The target is regulator of G protein signaling 2 from Clupeocephala, a group of bony fishes. Its site is a mostly helical surface with adjoining loops, and the binder is a 66-residue minibinder with three helices.

Target sequence: LSQKSQVKRKNWRNRIGFLLKTHTSKSLLHLKKRSYRPTADDVQQWAQSFDKLLGHEYGKRVFWAFLKTEFCEENIEFWTACEDFRNVTSSKALASKANSIYEEFISSEAPKEINLDFHTKNTIVQNLREPTVTSFLAAEKKVYSLMENDSYPRFINSKLYKEMCAAARGEG

Starting binder: MEGMTPNQKEKFAKSELRMIVRALRYVPKDSPEFEALKEEYYRLIVEYSELTGDYFGLFLYYLFYT

Structure prediction before any mutation:
């Protein structure tokens, strides 16, 4: 790459950085729209277990933002869709939602394709015609485990999490 | 990325960014390899942001790599 190309990239970076400082992203605005902030105890509990983090709505949104910095936010989006799927009560809605999850996350053409092993994907495909509330359970558990063993440890050691802790204690 | 649909271009750029972020964890921060990865990350994040209209990742690049 030429020296002019590198200079152009630096200028673009500065322009975007300036714009973002004056225009908060929707994700950051969404985090600030809540009528309350998590307590210091809430934030501390997120580091105790992945269940505590994902069981808290604000915690889940912060973790989503963290996954975006690593370009793998589809993992938490998929997990959430699978969790919601298990609670569907209508067999017509079940079939419709199963197809939506497949098209968004599982298909090779899926815009948010997740990394699942062939066997797990194949089992999902075989059951799409007559889905049950457990059709995505194996995939849900595998993606949860992937996040718990990979992304989650990095999150609790991240600047983002540490700043949340400081803000919750008023050290901010 | 010639001949790719916008969706395919986006998925490709995202996959490359994911790999670069992983590589940056393991390369010494004062090495020429680290600087090369930062340059490639910047090129791809600009392209990805333009493809998606989502400038969050470019904002974070500004905060962490400058």
């Amino acid at each position: 790459l030429s020296q002019k190309s590198q200079v152009k990239r630096k200028n673009w970076r500065n322009r975007i950085g300036f714009l973002l400082k004056t225009h908060t992203s929707k994700s950051l605005l969404h985090l600030k729209k809540r009528s309350y902030r998590p307590t210091a105890d809430d934030v501390q509990q997120w580091a105790q277990s992945f269940d505590k983090l994902l069981g808290h709505e604000y915690g889940k949104r912060v973790f989503w933002a963290f996954l975006k910095t690593e370009f793998c936010e589809e993992n938490i989006e998929f997990w959430t869709a699978c969790e919601d799927f298990r609670n569907v009560t209508s067999s017509k809605a079940l079939a419709s939602k199963a197809n939506s999850i497949y098209e968004e996350f599982i298909s090779s053409e899926a815009p948010k394709e997740i990394n699942l092993d062939f066997h797990t994907k194949n089992t999902i495909v075989q059951n799409l015609r007559e889905p049950t509330v457990t059709s995505f359970l194996a995939a849900e558990k595998k993606v949860y485990s992937l996040m718990e063993n990979d992304s989650y440890p990095r999150f609790i050691n991240s600047k983002l999490y540490k700043e949340m802790c400081a803000a919750a204690r008023g050290e901010g | 990325m010639e001949g790719m649909t916008p969706n395919q271009k986006e998925k490709f750029a995202k996959s490359e960014l994911r790999m670069i972020v992983r590589a940056l964890r393991y390369v010494p921060k004062d090495s020429p390899e680290f600087e090369a990865l930062k340059e490639e990350y910047y090129r791809l994040i600009v392209e990805y942001s333009e493809l998606t209209g989502d400038y969050f990742g470019l904002f974070l690049y500004y905060l962490f790599y400058t």

The structures are computed, and every effect on binding comes from a calculation rather than an experiment.

At the start, binder K14, L17, V21, Y41, I45 and Y48 surround target F71, while lysines and arginines on the binder's first helix pair with target E70, E73, E74 and E113. Each design is built on, and compared with, the best so far, called the baseline.

Is Y62->M a gain or a loss for binding?

Result: Seemingly a gain, as modelled, and it becomes the baseline. Neither tyrosine nor methionine at this third-helix position holds a steady contact with the target, so the contacts do not explain the improvement.

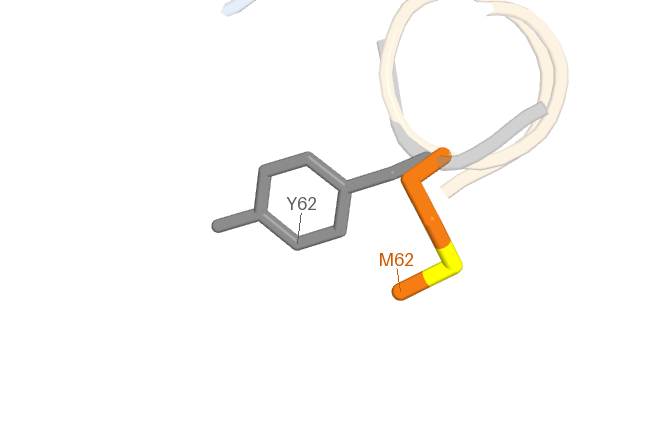
Y62->M, with the old side chain gray and the new one orange; target residues, blue in these close-ups, are too distant to appear here. These views use one predicted model apiece and draw its polar contacts as dashes; some don't hold up in repeat predictions, and the text doesn't count them.

How would you describe the impact of L17->F with R25->Q?

Result: Strongly negative, by prediction, so the baseline stays. In the first helix, binder L17 rests against target F71, and binder R25 forms a salt bridge with target E70. The variant cannot be placed reliably on the target. A bulkier ring may crowd the site, and glutamine lacks arginine's charge, but either change could be responsible.

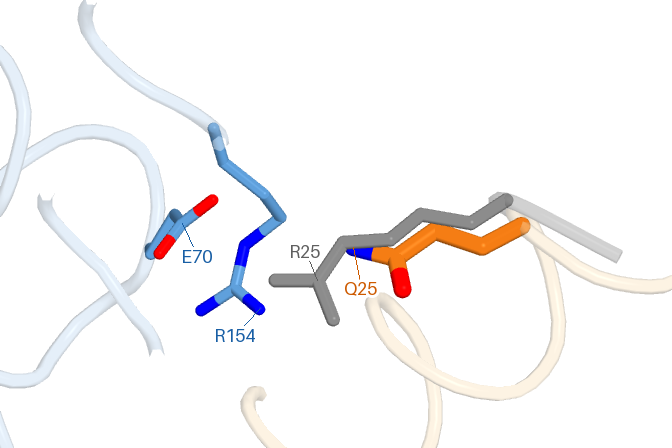
R25->Q laid onto the baseline pose, with target E70 and R154.

What happens to binding if we go with N7->Y?

Result: Predicted binding gets weaker, and the change is dropped. Binder N7, early in the first helix, hydrogen-bonds to the backbone of target E109. Tyrosine keeps that bond, adds one to target A110 and leans on target E109 and P111. However, binder K11 loses its own bond to target A110, so displacing a neighbour may cost more than the new contacts return.

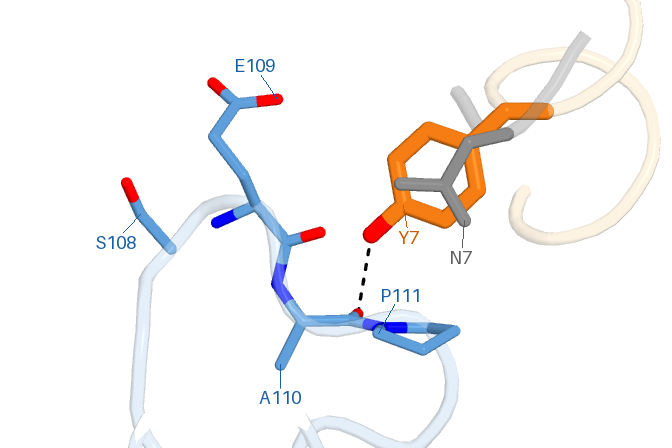
N7->Y beside target S108, E109, A110 and P111.

Does F56->H with L63->V leave binding intact?

Result: Yes, essentially untouched in the model, and the baseline stands. Binder F56 lies against target L19, H23 and K68, whereas histidine keeps only the last. Valine gives up binder L63's contact with target W12. These third-helix contacts appear to matter little at this stage.

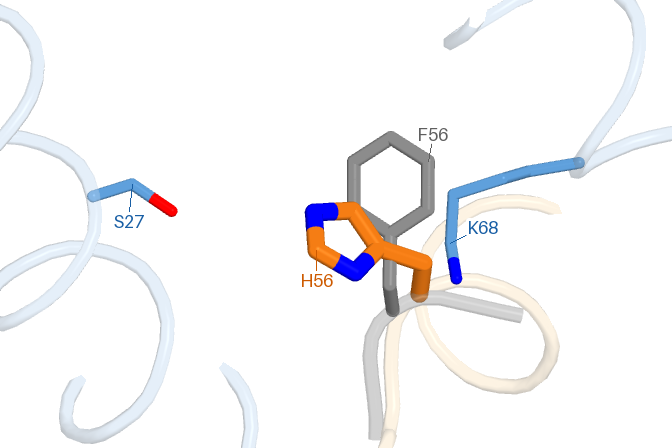
F56->H with target S27 and K68.

Is K14->S with F56->I favourable or unfavourable for binding?

Result: Very unfavourable, as computed, and neither is kept. Binder K14 lies along target F71 and pairs with target E73 and E74, while binder F56 touches target L19, H23 and K68. No dependable pose emerges for the variant. Short, neutral serine is a plausible culprit, since position 56 tolerated histidine, but isoleucine may also contribute.

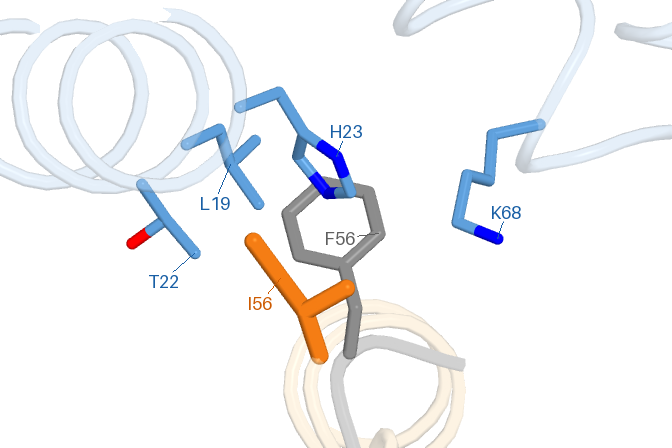
F56->I laid onto the baseline pose, with target L19, T22, H23 and K68.

Would you call Q8->G with R25->V a gain or a loss?

Result: Seemingly a loss in predicted binding, so both are discarded. Binder Q8 only grazes target E109, and glycine, which tends to loosen helices, makes no lasting contact. Valine loses the salt bridge to target E70 and the packing against target R154. Binder R22 now reaches target D150 and R154, apparently without making up the difference.

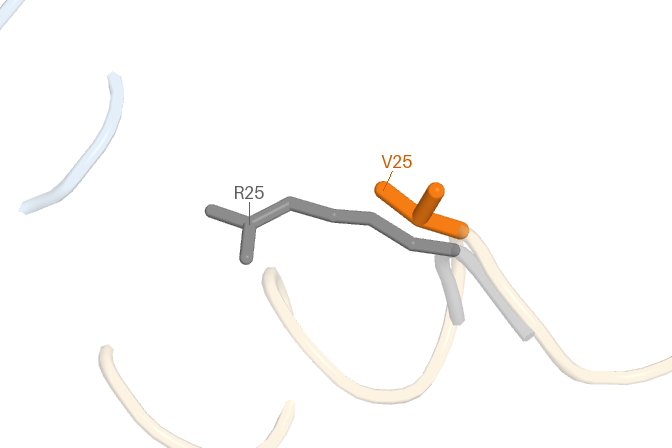
R25->V, with no target residue near enough to draw.

What is the impact of F59->E with F64->Y?

Result: Positive, the model suggests, and both join the baseline. In the third helix, binder F59 touches target L19 and binder F64 touches target W12. Their more polar replacements have no stable partner in this design, so the contacts leave the gain unexplained.

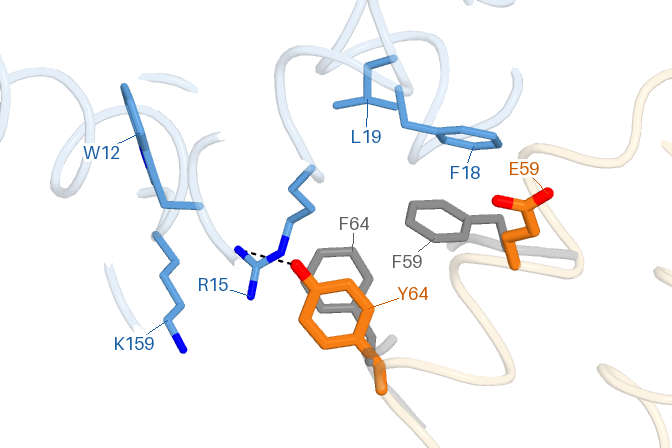
F59->E and F64->Y with target W12, R15, F18, L19 and K159.

What happens if we go with R18->K and Y41->R?

Result: Predicted binding improves, and both carry forward. In the first helix, lysine keeps arginine's salt bridge to target E74 and its packing against target F71, trading a backbone hydrogen bond there for contact with target C72. In the second helix, position 41 lets go of target F71. The binder shifts, bringing its V21, F56 and L60 against target E70, W64 and A65, respectively. That reseating may be the benefit, though neither change can be credited alone.

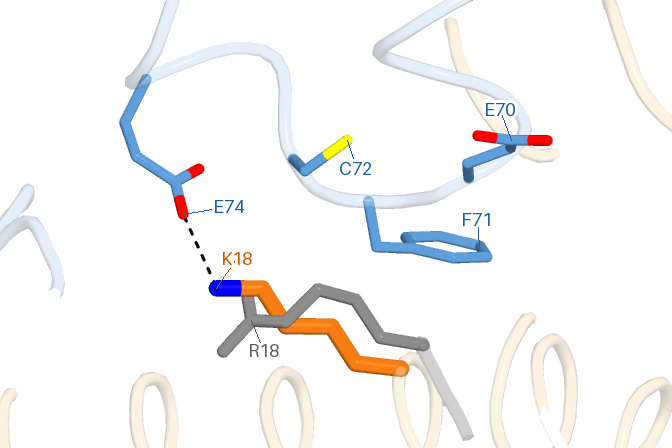
R18->K with target E70, F71, C72 and E74.

Does V21->M with I45->K leave binding intact?

Result: No, it severely impairs modelled binding, and the baseline holds. Methionine still touches target E70 and F71, and lysine still touches target F71, but binder R25 loses its salt bridge to target E70. Longer side chains may disturb the fit, and lysine probably brings a charge into a hydrophobic cluster.

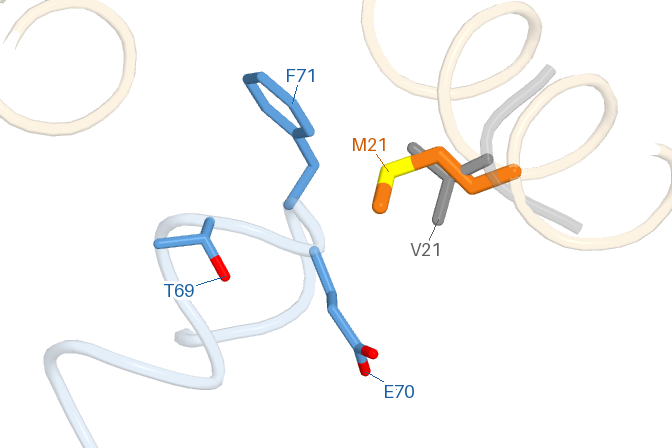
V21->M with target T69, E70 and F71.

Is Y48->E favourable or unfavourable?

Result: Unfavourable, by prediction, so tyrosine stays. From the second helix, binder Y48 sits against target F71. Glutamate loses that contact and the pose shifts. An acid is probably a poor substitute beside an aromatic ring already flanked by target glutamates.

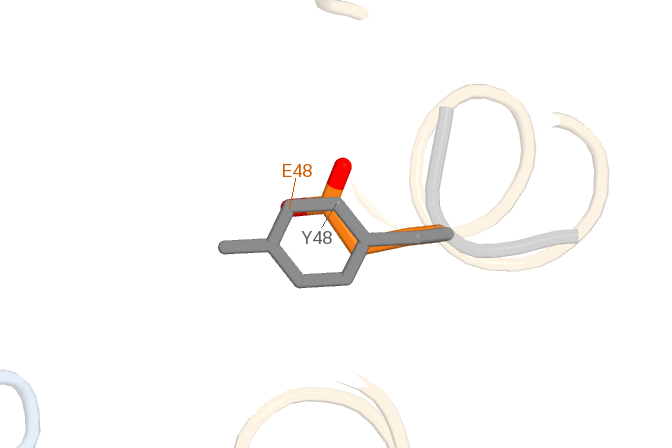
Y48->E, with no target residue within drawing range.

Is K14->H with L17->A a gain or a loss?

Result: Seemingly a large loss in computed binding, and both are rejected. Neither position keeps hold of target F71, the salt bridges from binder K14 to target E73 and E74 vanish, and the binder adopts a different pose. Histidine is mostly neutral and alanine is small, so together they likely remove both charge pairing and packing.

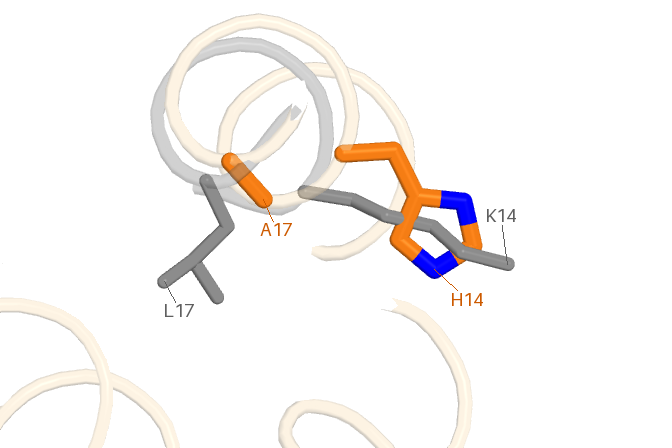
K14->H and L17->A, with no target residue close enough to show.

How would you describe the impact of K38->M?

Result: Negligible, as modelled, and it is not adopted. Neither side chain at this second-helix position engages the target steadily. The pose shifts, and binder E35, E39 and Y42 meet target S5, K8 and W12, respectively. Extra contacts do not guarantee a better prediction.

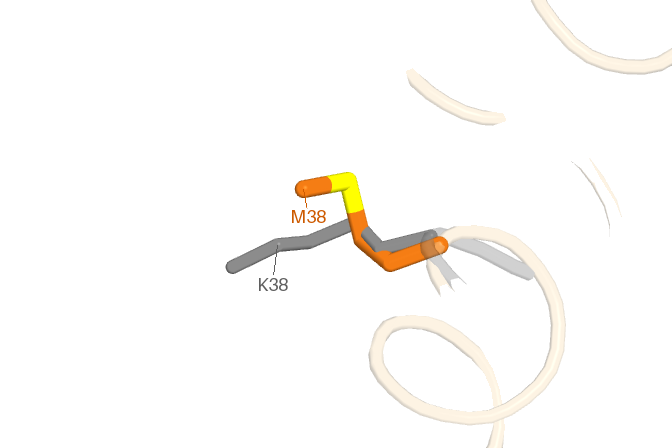
K38->M, with no target residue near enough to appear.

What happens to binding with G57->V and L63->R?

Result: It is predicted to improve, making this the baseline. Binder G57 merely brushes target K68, whereas valine presses against target K68 and F71. Arginine exchanges leucine's contact with target I16 for a salt bridge to target E163. As the pose shifts, binder Y42, V46 and Y55 settle onto target W12, I16 and L19, respectively. Both third-helix changes make chemical sense, but their contributions cannot be separated.

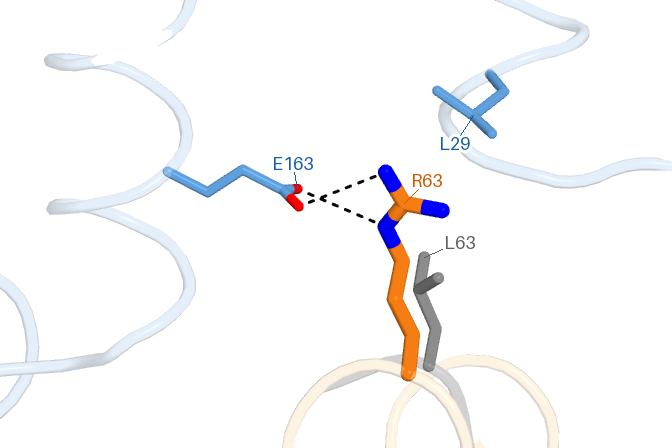
L63->R with target L29 and E163.

Does V46->I leave binding intact?

Result: Yes, predicted binding is essentially untouched, and valine stays. Binder V46, in the second helix, touches target I16. The larger isoleucine also reaches target W12 and R15, while binder R43 replaces binder Y42 against target W12. The packing seems rearranged with little net benefit.

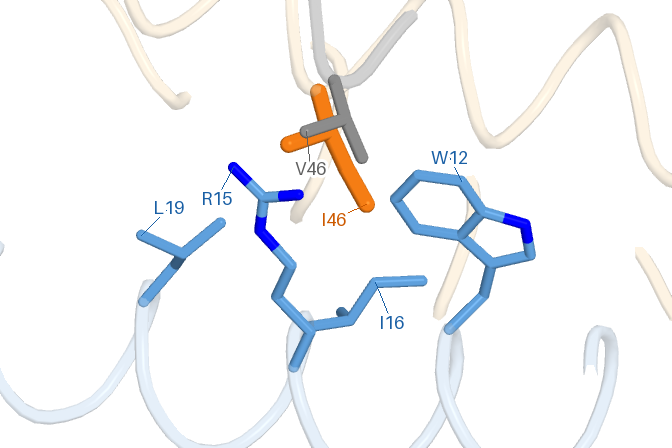
V46->I with target W12, R15, I16 and L19.

Is N7->T with L17->Y favourable or unfavourable?

Result: Highly unfavourable in the model, so neither is retained. Threonine keeps contact with target P111 but loses the backbone bond to target E109. Tyrosine touches target E70 and F71 and hydrogen-bonds to the backbone of target T69, yet binder V21 and I45 both lose target F71. As with L17->F, a large ring may crowd the cluster, though neither aromatic was tested alone.

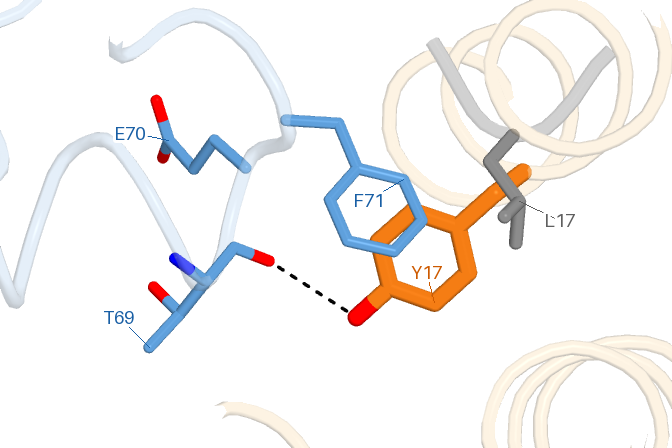
L17->Y with target T69, E70 and F71.

Would you count Y65->I as a gain or a loss?

Result: Seemingly neither; the prediction is a wash, and the baseline remains. In the binder's tail, isoleucine preserves tyrosine's packing against target T69 but cannot make its hydrogen bond. A new bond from the backbone of binder R63 to target K159 may compensate.

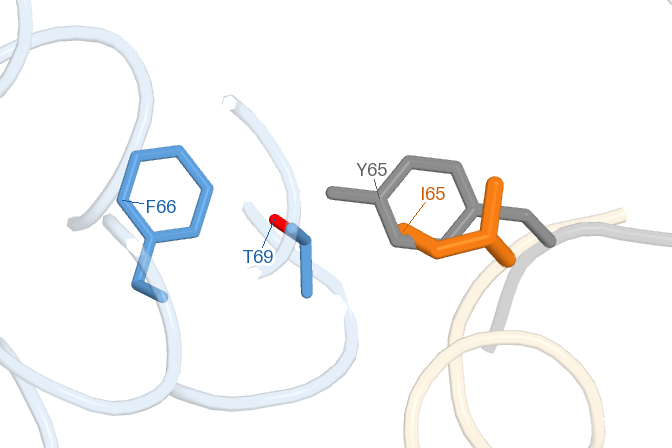
Y65->I with target F66 and T69.

What impact does M19->I with T66->L have?

Result: Negligible, as computed, and neither is taken up. Binder position 19, in the first helix, has no steady target partner either way. The terminal leucine gains contact with target T69, but binder Y65 loses its hydrogen bond there. These and other small exchanges appear to cancel.

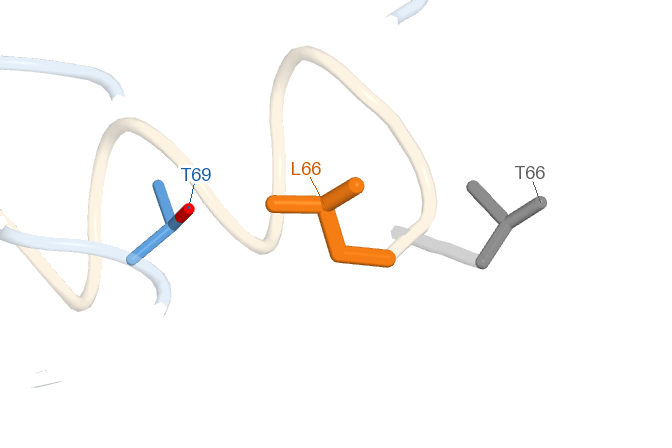
T66->L with target T69.

The best design carries R18->K, Y41->R, G57->V, F59->E, Y62->M, L63->R and F64->Y. It has a confidently modelled interface and is predicted to bind far better than the start.

Final sequence: MEGMTPNQKEKFAKSELKMIVRALRYVPKDSPEFEALKEERYRLIVEYSELTGDYFVLELYMRYYT

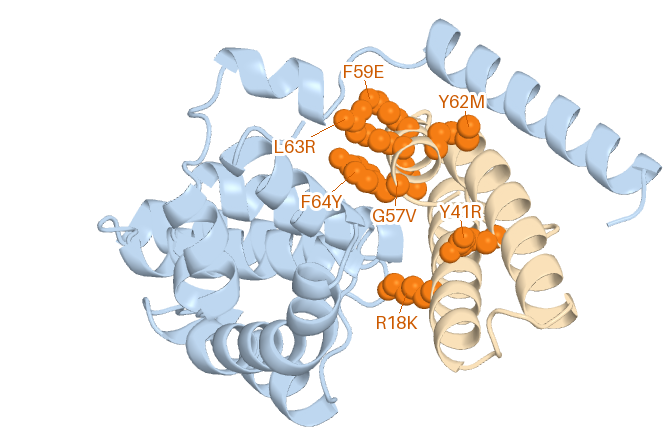
The final complex, with the target pale blue, the binder pale orange and the changed side chains as orange spheres.

The predictions favour a binder that encloses target F71 with aliphatic side chains at positions 17, 21, 45 and 57 and tyrosines at 48 and 61. Around that core they favour long, positive side chains: binder K14 and K18 for the target's E73 and E74 patch, binder R25 for target E70, and binder K11 for target E113. Small, polar binder N7 holds the neighbouring loop's backbone.

The third helix broadens the interface. In the final pose, binder M62 rests on target I16 and L20, binder E59 hydrogen-bonds to target S27, and binder R63 and Y64 engage target E163.

Although many changes came in pairs, the predictions argue against aromatics at binder positions 7 and 17, charges at 45 and 48, and removing the positive charge at 14 or 25.